Nanobody design against a uroporphyrin-III C-methyltransferase

The target is uroporphyrin-III C-methyltransferase from Alphaproteobacteria: MAKQFDIDIARVHDEASDTDRTRLLVDRIWPRGIPKADLGHDDWIKDIAPTTELRKWFDHDPDKWREFRNRYLQELADNTDAVDRCLAWCRAGPVTLLFAAKDRDHNQAVVLRDYLKQRLKGSKS

The starting nanobody, numbered sequentially rather than by an antibody scheme: QVQLVETGGGLVQPGGSLRLSCTASGFTISGYFATWYRQAPGKQRELVAVINADGSRSNYTDSVRGRFTISRDNTKNMVYLQMNSLKPEDTAVYYCNVDSMGSWGQGTQVTVSS

Computed backbone of the complex, before any changes:
């Protein structure tokens, strides 16, 4: 299969660069200061986000990044319904995963993008 | 018992139209995303369309974009696929799914042939 799946990530405050992309919010809590009408998201998949316990434990601490990534990957492996919802959108077309965290390198969307890409490479559509 | 039943398939000439229906019983579809898949003989099942829980957003694979429309009526517990400008390549058994249910119904056969 020669098809490549197009998944990127962006902060909720970034300007949208392409109106043809599906925009999926992957935070559990709605981003502060953004009215729902203004985000331009196609779906809010809050159940895909890390559990509240994992998010609070991580508390945006880069020193905890490696363990956070491992724990979140385990949560994703056990979260079939939310993952399948994300995958359905990804199979239909290009997707941007939206996140609110200020740290662009250490957040759940980074992990989720990699996980979804891996799942799609092993997938027989 | 939780069940999804697809109807509305049939034989149609190229350029024709069909409307598929998906009736859910044993559970309420509101709150769940829905999909249509299809499987042609000798091919793997492929996604056709996806729609979010309240029906406000949807997307389609490139092969059907502009020709097919997914919709839903949560008050009737139904999901629909309007298929226009049908081509022989659309010949397949069509299946709906709601919230990634693990079992598939029998589907509905669509045959596009002159």
């Amino acid at each position: 299969m020669a098809k490549q799946f197009d998944i990127d990530i962006a902060r909720v405050h970034d300007e949208a660069s392409d109106t043809d992309r599906t925009r999926l919010l992957v935070d559990r809590i709605w981003p502060r200061g953004i009215p729902k009408a203004d985000l331009g998201h196609d779906d809010w998949i809050k159940d895909i986000a890390p559990t509240t316990e994992l998010r609070k434990w991580f508390d945006h601490d880069p020193d905890k990044w490696r363990e956070f990534r491992n724990r979140y990957l385990q949560e994703l492996a056990d979260n079939t319904d939310a993952v399948d919802r994300c995958l359905a959108w990804c199979r239909a077309g290009p997707v941007t995963l939206l996140f609110a965290a200020k740290d662009r390198d250490h957040n759940q969307a980074v992990v989720l993008r990699d996980y979804l890409k891996q799942r799609l490479k092993g997938s027989k559509s | 018992q939780v069940q999804l039943v697809e109807t509305g398939g049939g034989l149609v000439q190229p350029g024709g139209s069909l409307r598929l229906s998906c009736t859910a019983s044993g559970f309420t579809i509101s709150g769940y995303f829905a999909t249509w898949y299809r499987q042609a003989p000798g091919k793997q099942r492929e996604l056709v369309a996806v729609i979010n829980a309240d029906g406000s957003r949807s997307n389609y694979t490139d092969s059907v974009r502009g020709r097919f429309t997914i919709s839903r009526d949560n008050t009737k517990n139904m999901v629909y696929l309007q298929m226009n400008s049908l081509k022989p390549e659309d010949t397949a058994v069509y299946y709906c799914n709601v919230d990634s249910m693990g079992s598939w119904g029998q589907g509905t056969q669509v045959t596009v042939s002159s």

Nobody has measured binding here, so every structure and outcome below is a computed prediction.

Step 1. V50P/S58R changes CDR2 of the starting design, our initial reference. V50 rests against W89 in a target helix, and S58 just grazes the same tryptophan. Where these swaps are made, the predicted affinity slips. The model finds no convincing placement for the variant. Proline removes a backbone NH and may distort its strand, though the bulky arginine could also be responsible.

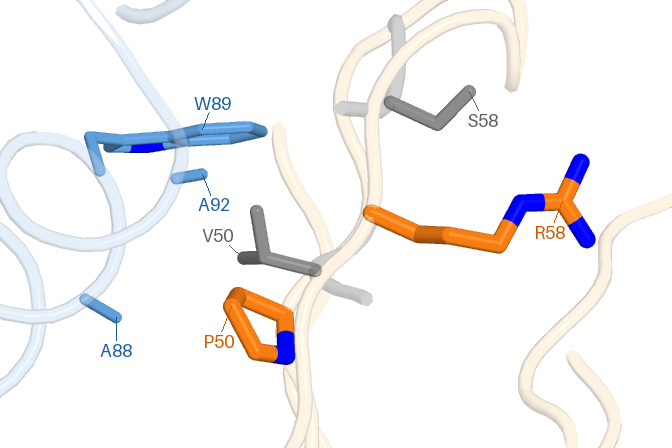
V50P/S58R near target A88, W89 and A92, with old side chains in gray, new ones in orange and target residues in blue. These views use one predicted model apiece and draw its polar contacts as dashes; some don't hold up in repeat predictions, and the text doesn't count them.

Step 2. N52S/R57V/S58N also lies in CDR2. R57 forms a salt bridge with target loop residue D42 and hydrogen-bonds to the backbone of target H41. N52 brushes target D42, D43 and W89, and S58 grazes that tryptophan too. Upon these swaps, the complex is predicted to form less readily, and its geometry becomes uncertain. Valine offers the acidic loop neither charge nor reach, which is a plausible cause.

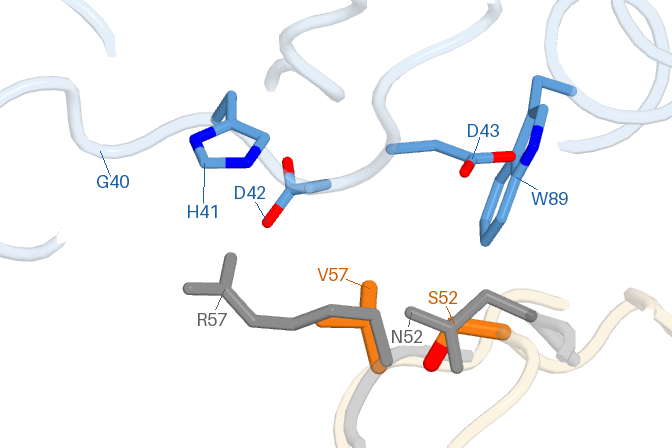
R57V and N52S beside target H41, D42, D43 and W89.

Step 3. F33Y/T35I/S58M involves both CDR1 and CDR2. F33 lies against R85 and A88 on the target helix, while T35 and S58 only skim target A88 and W89, respectively. Placed in the reference, the trio shifts predicted binding unfavorably. No reliable pose emerges. All three side chains grow, so crowding is possible, but I can't single one out.

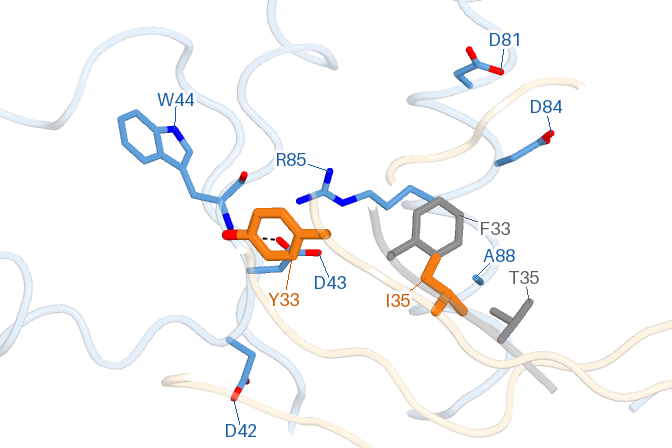
F33Y and T35I with target D84, R85 and A88.

Step 4. R57K, on its own, replaces the arginine that engages target H41 and D42. Where lysine takes over, the modelled affinity drops, and the nanobody has no well-defined position. Positive charge alone evidently isn't enough in this background. Arginine's flat guanidinium can donate hydrogen bonds across a wider span than lysine's amine, which may matter while the rest of the interface is unchanged.

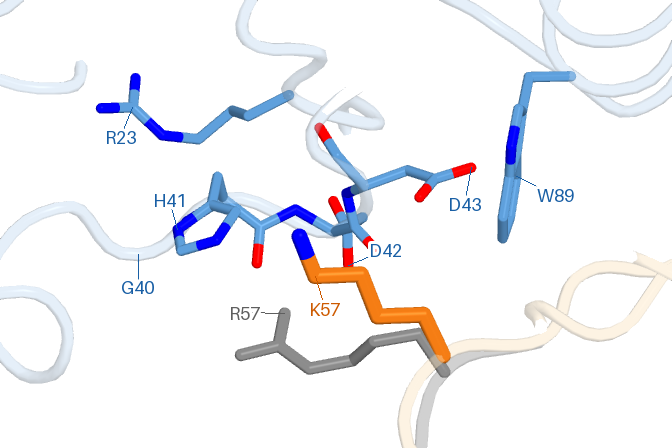
R57K overlaid on the earlier pose, near target H41, D42 and D43.

Step 5. F33Y/M101G adds a hydroxyl to the ring lying on target R85 and A88 and removes a CDR3 side chain with no stable target contact. Upon this pair of swaps, the complex is expected to form less readily. There is no trustworthy pose to inspect. The hydroxyl may fit poorly, or glycine may loosen CDR3.

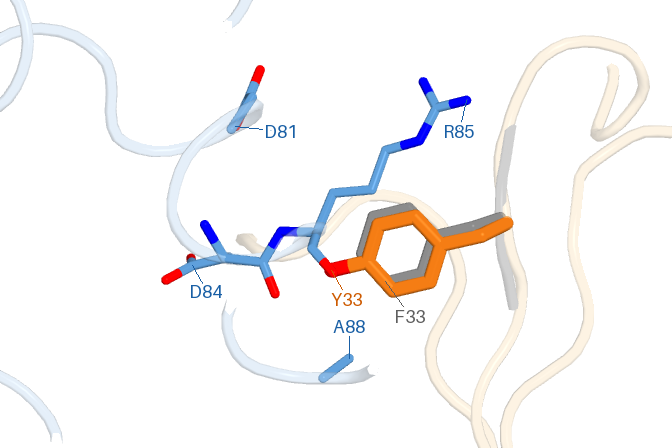
F33Y overlaid on the earlier pose, with target D84, R85 and A88.

Step 6. N52G/R57I replaces the asparagine at the fringe of target D42, D43 and W89, along with the arginine paired with D42. In the reference, these swaps move computed binding the unfavorable way, and the docking is unresolved. Like valine, isoleucine cannot pair with a carboxylate, and glycine may also make CDR2 floppier.

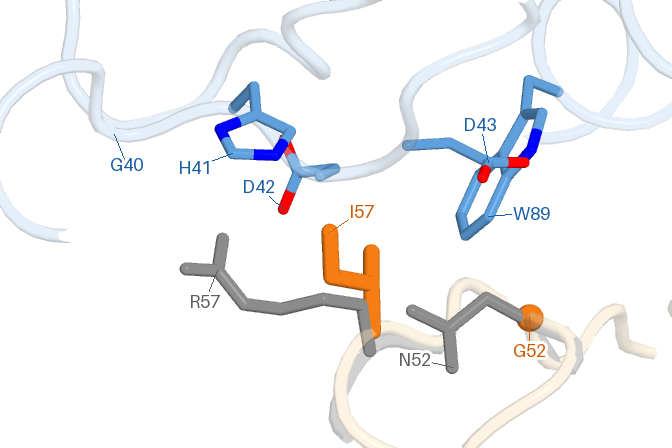
R57I and N52G overlaid on the earlier pose, beside target H41, D42 and W89.

Step 7. R57G/N59D alters the partner of target D42 and also CDR2's N59, which hydrogen-bonds to target strand residue T22 and sits against target W89 and A92. Where both swaps are made, predicted affinity falls. The model cannot settle on an arrangement. Losing a positive charge and adding a negative one probably suits this acidic neighborhood poorly.

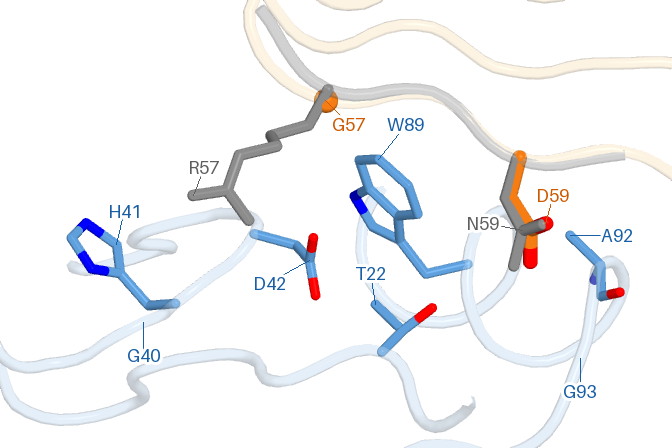
N59D and R57G overlaid on the earlier pose, near target T22, D42, W89 and A92.

Step 8. G102K puts a long, positive side chain at a CDR3 position that has no persistent contact with the target. Upon this swap, the complex is predicted to form far more readily, and the variant becomes the reference. K102 makes no persistent contact either, so the contacts don't explain the gain. Longer-range attraction to D81 and D84 on the target helix is one possibility, and a stiffer CDR3 without the glycine is another.

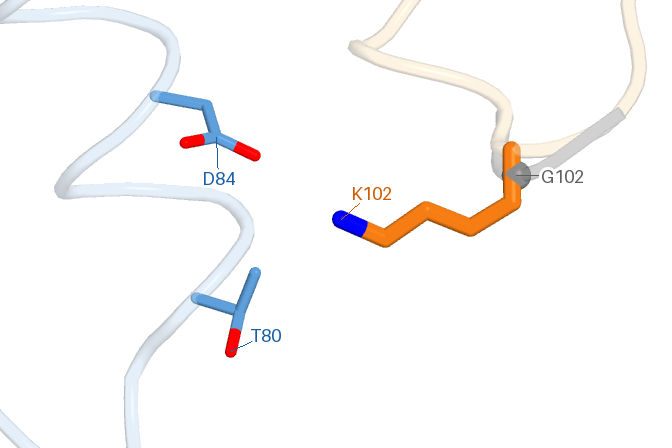
G102K with target T80 and D84.

Step 9. R57L/S100L puts leucine in place of both the arginine bridging to target D42 and the CDR3 serine touching target D84. Placed in the new reference, the pair shifts predicted binding sharply for the worse. No credible pose remains. Both positions face aspartates, and covering a carboxylate with hydrocarbon is likely to be costly.

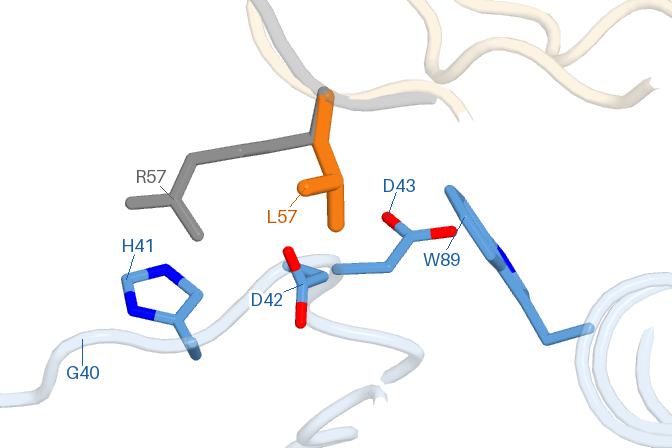
R57L overlaid on the earlier pose, by target H41, D42 and D43.

Step 10. S58E/N59Y/K102G changes the serine skimming target W89 and the asparagine contacting target T22, W89 and A92, and restores the CDR3 glycine. Where these swaps are made, modelled affinity plunges, leaving the binding mode undetermined. Undoing step 8 could account for much of that, so this says little about glutamate or tyrosine individually.

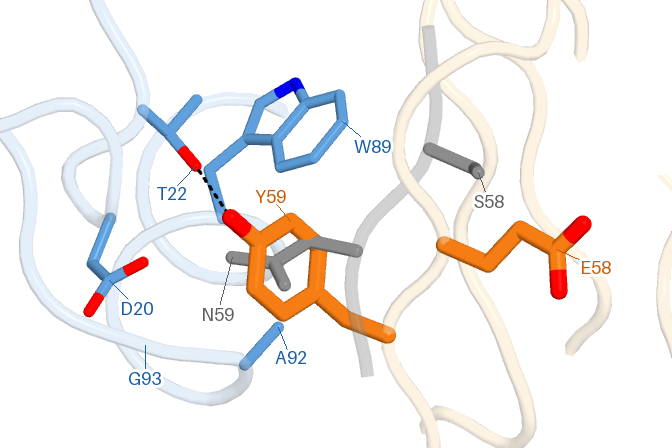
N59Y and S58E near target D20, T22, W89 and A92.

Step 11. F33D/V50W exchanges two hydrophobic residues on the target helix: F33, which in this reference leans on target R85, and V50, against target W89. Upon these swaps, the complex is expected to form much less readily, and the model offers no dependable pose. Aspartate gives up the ring's broad surface, while tryptophan may be too large for the valine's space.

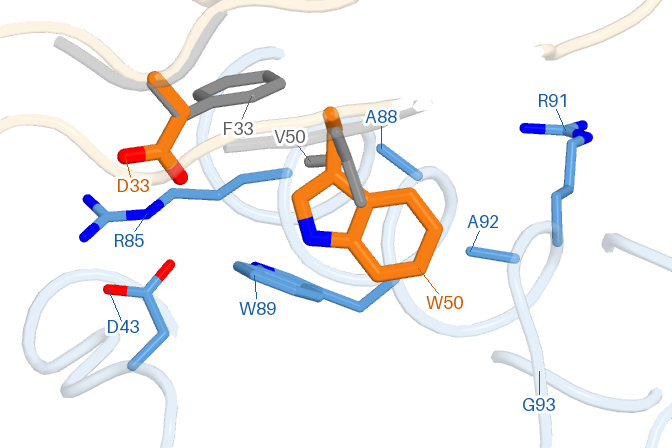
V50W and F33D overlaid on the earlier pose, with target R85, A88 and W89.

Step 12. R57G/N59I/D99F removes the side chains that bond to target D42 and T22, plus a CDR3 aspartate close to the like-charged target D81. Introduced into the reference, the set shifts computed binding very unfavorably. The placement is again unclear. Any relief of charge repulsion seems outweighed, perhaps by the loss of the polar CDR2 contacts.

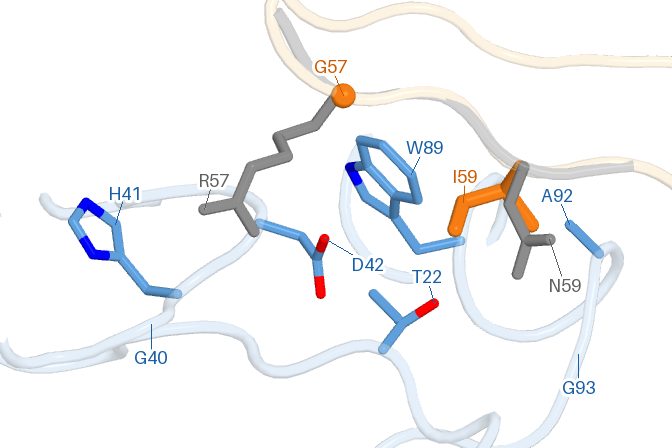
N59I and R57G overlaid on the earlier pose, near target T22, D42 and W89.

Step 13. F33E/T35F/N59V replaces the ring on target R85, the threonine skimming target A88 and the asparagine at target T22, W89 and A92. Where all three are made, predicted affinity falls steeply. The nanobody docks differently: E33 bonds to the backbone of target W44 but presses against the like-charged target D43. F35 now meets target R85, and V59 meets target A88 and W89. These contacts apparently make a poor substitute for the earlier fit.

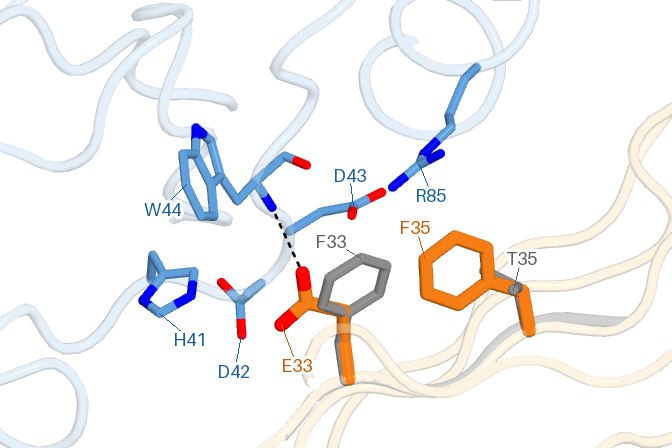
F33E and T35F, with the old binder overlaid on the new pose, near target D43, W44 and R85.

Step 14. F33W/S58A enlarges the ring on target R85 and trims the serine at the edge of target W89. Upon these swaps, the complex is predicted to form more readily, and this becomes the reference. W33 spans target D84, R85 and A88, while A58 still only grazes target W89. Elsewhere, framework L47 gains contact with target A88, and S100 hydrogen-bonds to target D84. The broad indole plausibly seats the nanobody better on the helix, although it isn't tested without S58A.

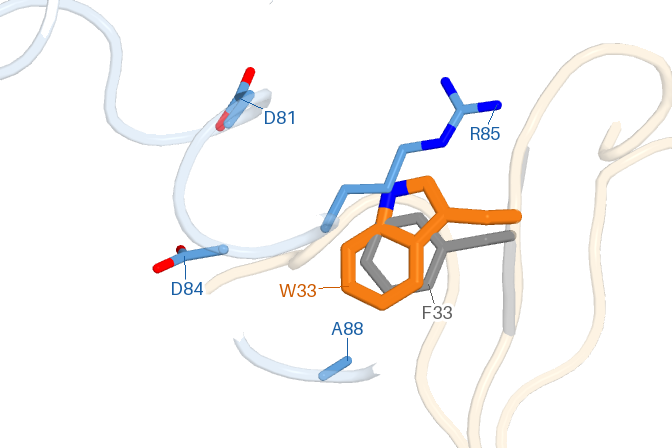
F33W with target D81, D84, R85 and A88.

Step 15. W33S/S100R replaces the indole covering target D84, R85 and A88 and the serine bonded to D84. Placed in the reference, the pair shifts modelled binding strongly in the unfavorable direction. The pose changes, with S33 hydrogen-bonding to target D43 and R85, and R100 finding no lasting partner. Losing the aromatic surface probably unseats the binder, and an extra positive charge doesn't rescue it.

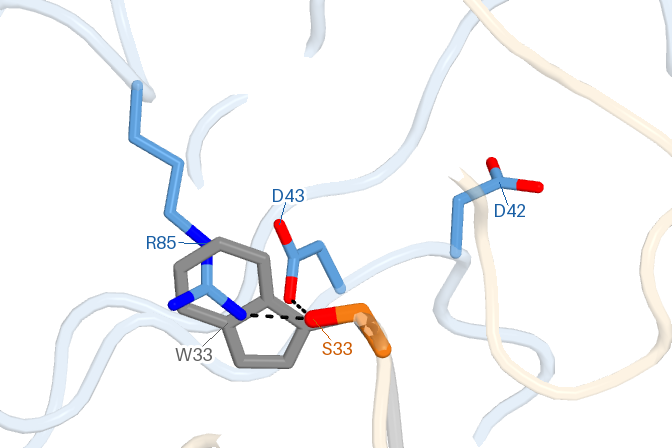
W33S, with the old binder overlaid on the new pose, near target D42, D43 and R85.

Step 16. W33Y/R57Q/N59M changes the ring on the target helix, the salt bridge to target D42 and the hydrogen bond to target T22. Where these swaps are made, expected affinity drops heavily, and no clear pose survives. A smaller ring, a lost charge and a lost amide could each contribute.

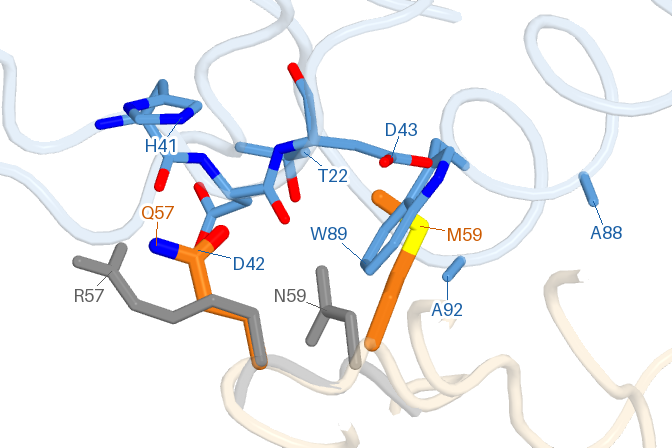
N59M and R57Q overlaid on the earlier pose, by target T22, D42, W89 and A92.

Step 17. Y32K/A53D/R57K changes a CDR1 and a CDR2 residue that lack steady target contacts, together with the arginine holding target H41 and D42. Upon these swaps, the complex is predicted to form more readily, giving a new reference. K32 and D53 also stay clear of the target, while K57 lies against target T22, D42 and W89 without the old salt bridge.

The surrounding contacts shift too. Binder N52 settles against target W89, and N59 trades its bond to target T22 for one to the backbone of target A92, which L47 no longer touches. S100 reaches target D81, and D99 is no longer close to that like charge. Since R57K alone lowers predicted binding in step 4, its value probably depends on the accompanying swaps or those already carried forward.

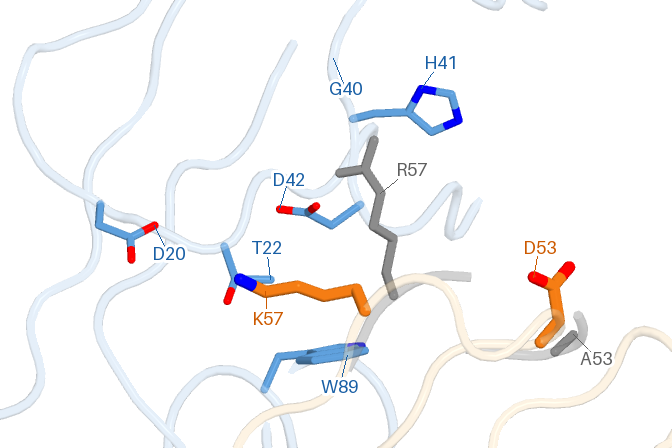
R57K and A53D near target T22, H41, D42 and W89.

The best design overall is the one from step 17. It carries Y32K/F33W/A53D/R57K/S58A/G102K, has a confidently modelled interface and is predicted to bind far better than the start: QVQLVETGGGLVQPGGSLRLSCTASGFTISGKWATWYRQAPGKQRELVAVINDDGSKANYTDSVRGRFTISRDNTKNMVYLQMNSLKPEDTAVYYCNVDSMKSWGQGTQVTVSS

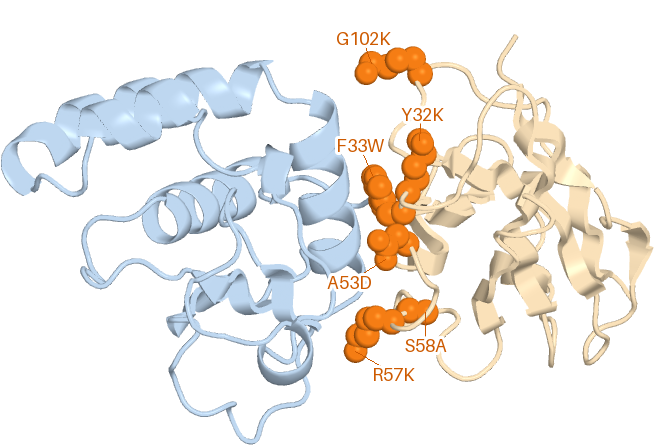
The final complex, with the target in pale blue, the binder in pale orange and the side chains that differ from the start as orange spheres.

For this target, the predictions favor broad coverage of the helix from D81 to A92. That means a large aromatic, W33, across target D84, R85 and A88, and a compact V50 against target A88 and W89. Framework L47 adds hydrophobic contact with target A88 and R91.

Around that core, they favor polar and positive side chains. Binder N52 bonds to the backbone of target D42, and N59 and R65 to that of target A92. Position 57 suits a long, basic residue beside target D42, with arginine or lysine depending on context. In CDR3, the small S100 bonds to the backbone of target D81, and K102 forms a salt bridge with that aspartate in the final model. Framework D62 pairs with target K3.

The predictions disfavor small or acidic residues at binder position 33, proline or tryptophan at 50, uncharged residues at 57, replacing N59 and adding bulk at 100. Those warnings all come from combined swaps, so treat them as tendencies. The one isolated gain is G102K, which makes keeping that lysine the best-supported choice.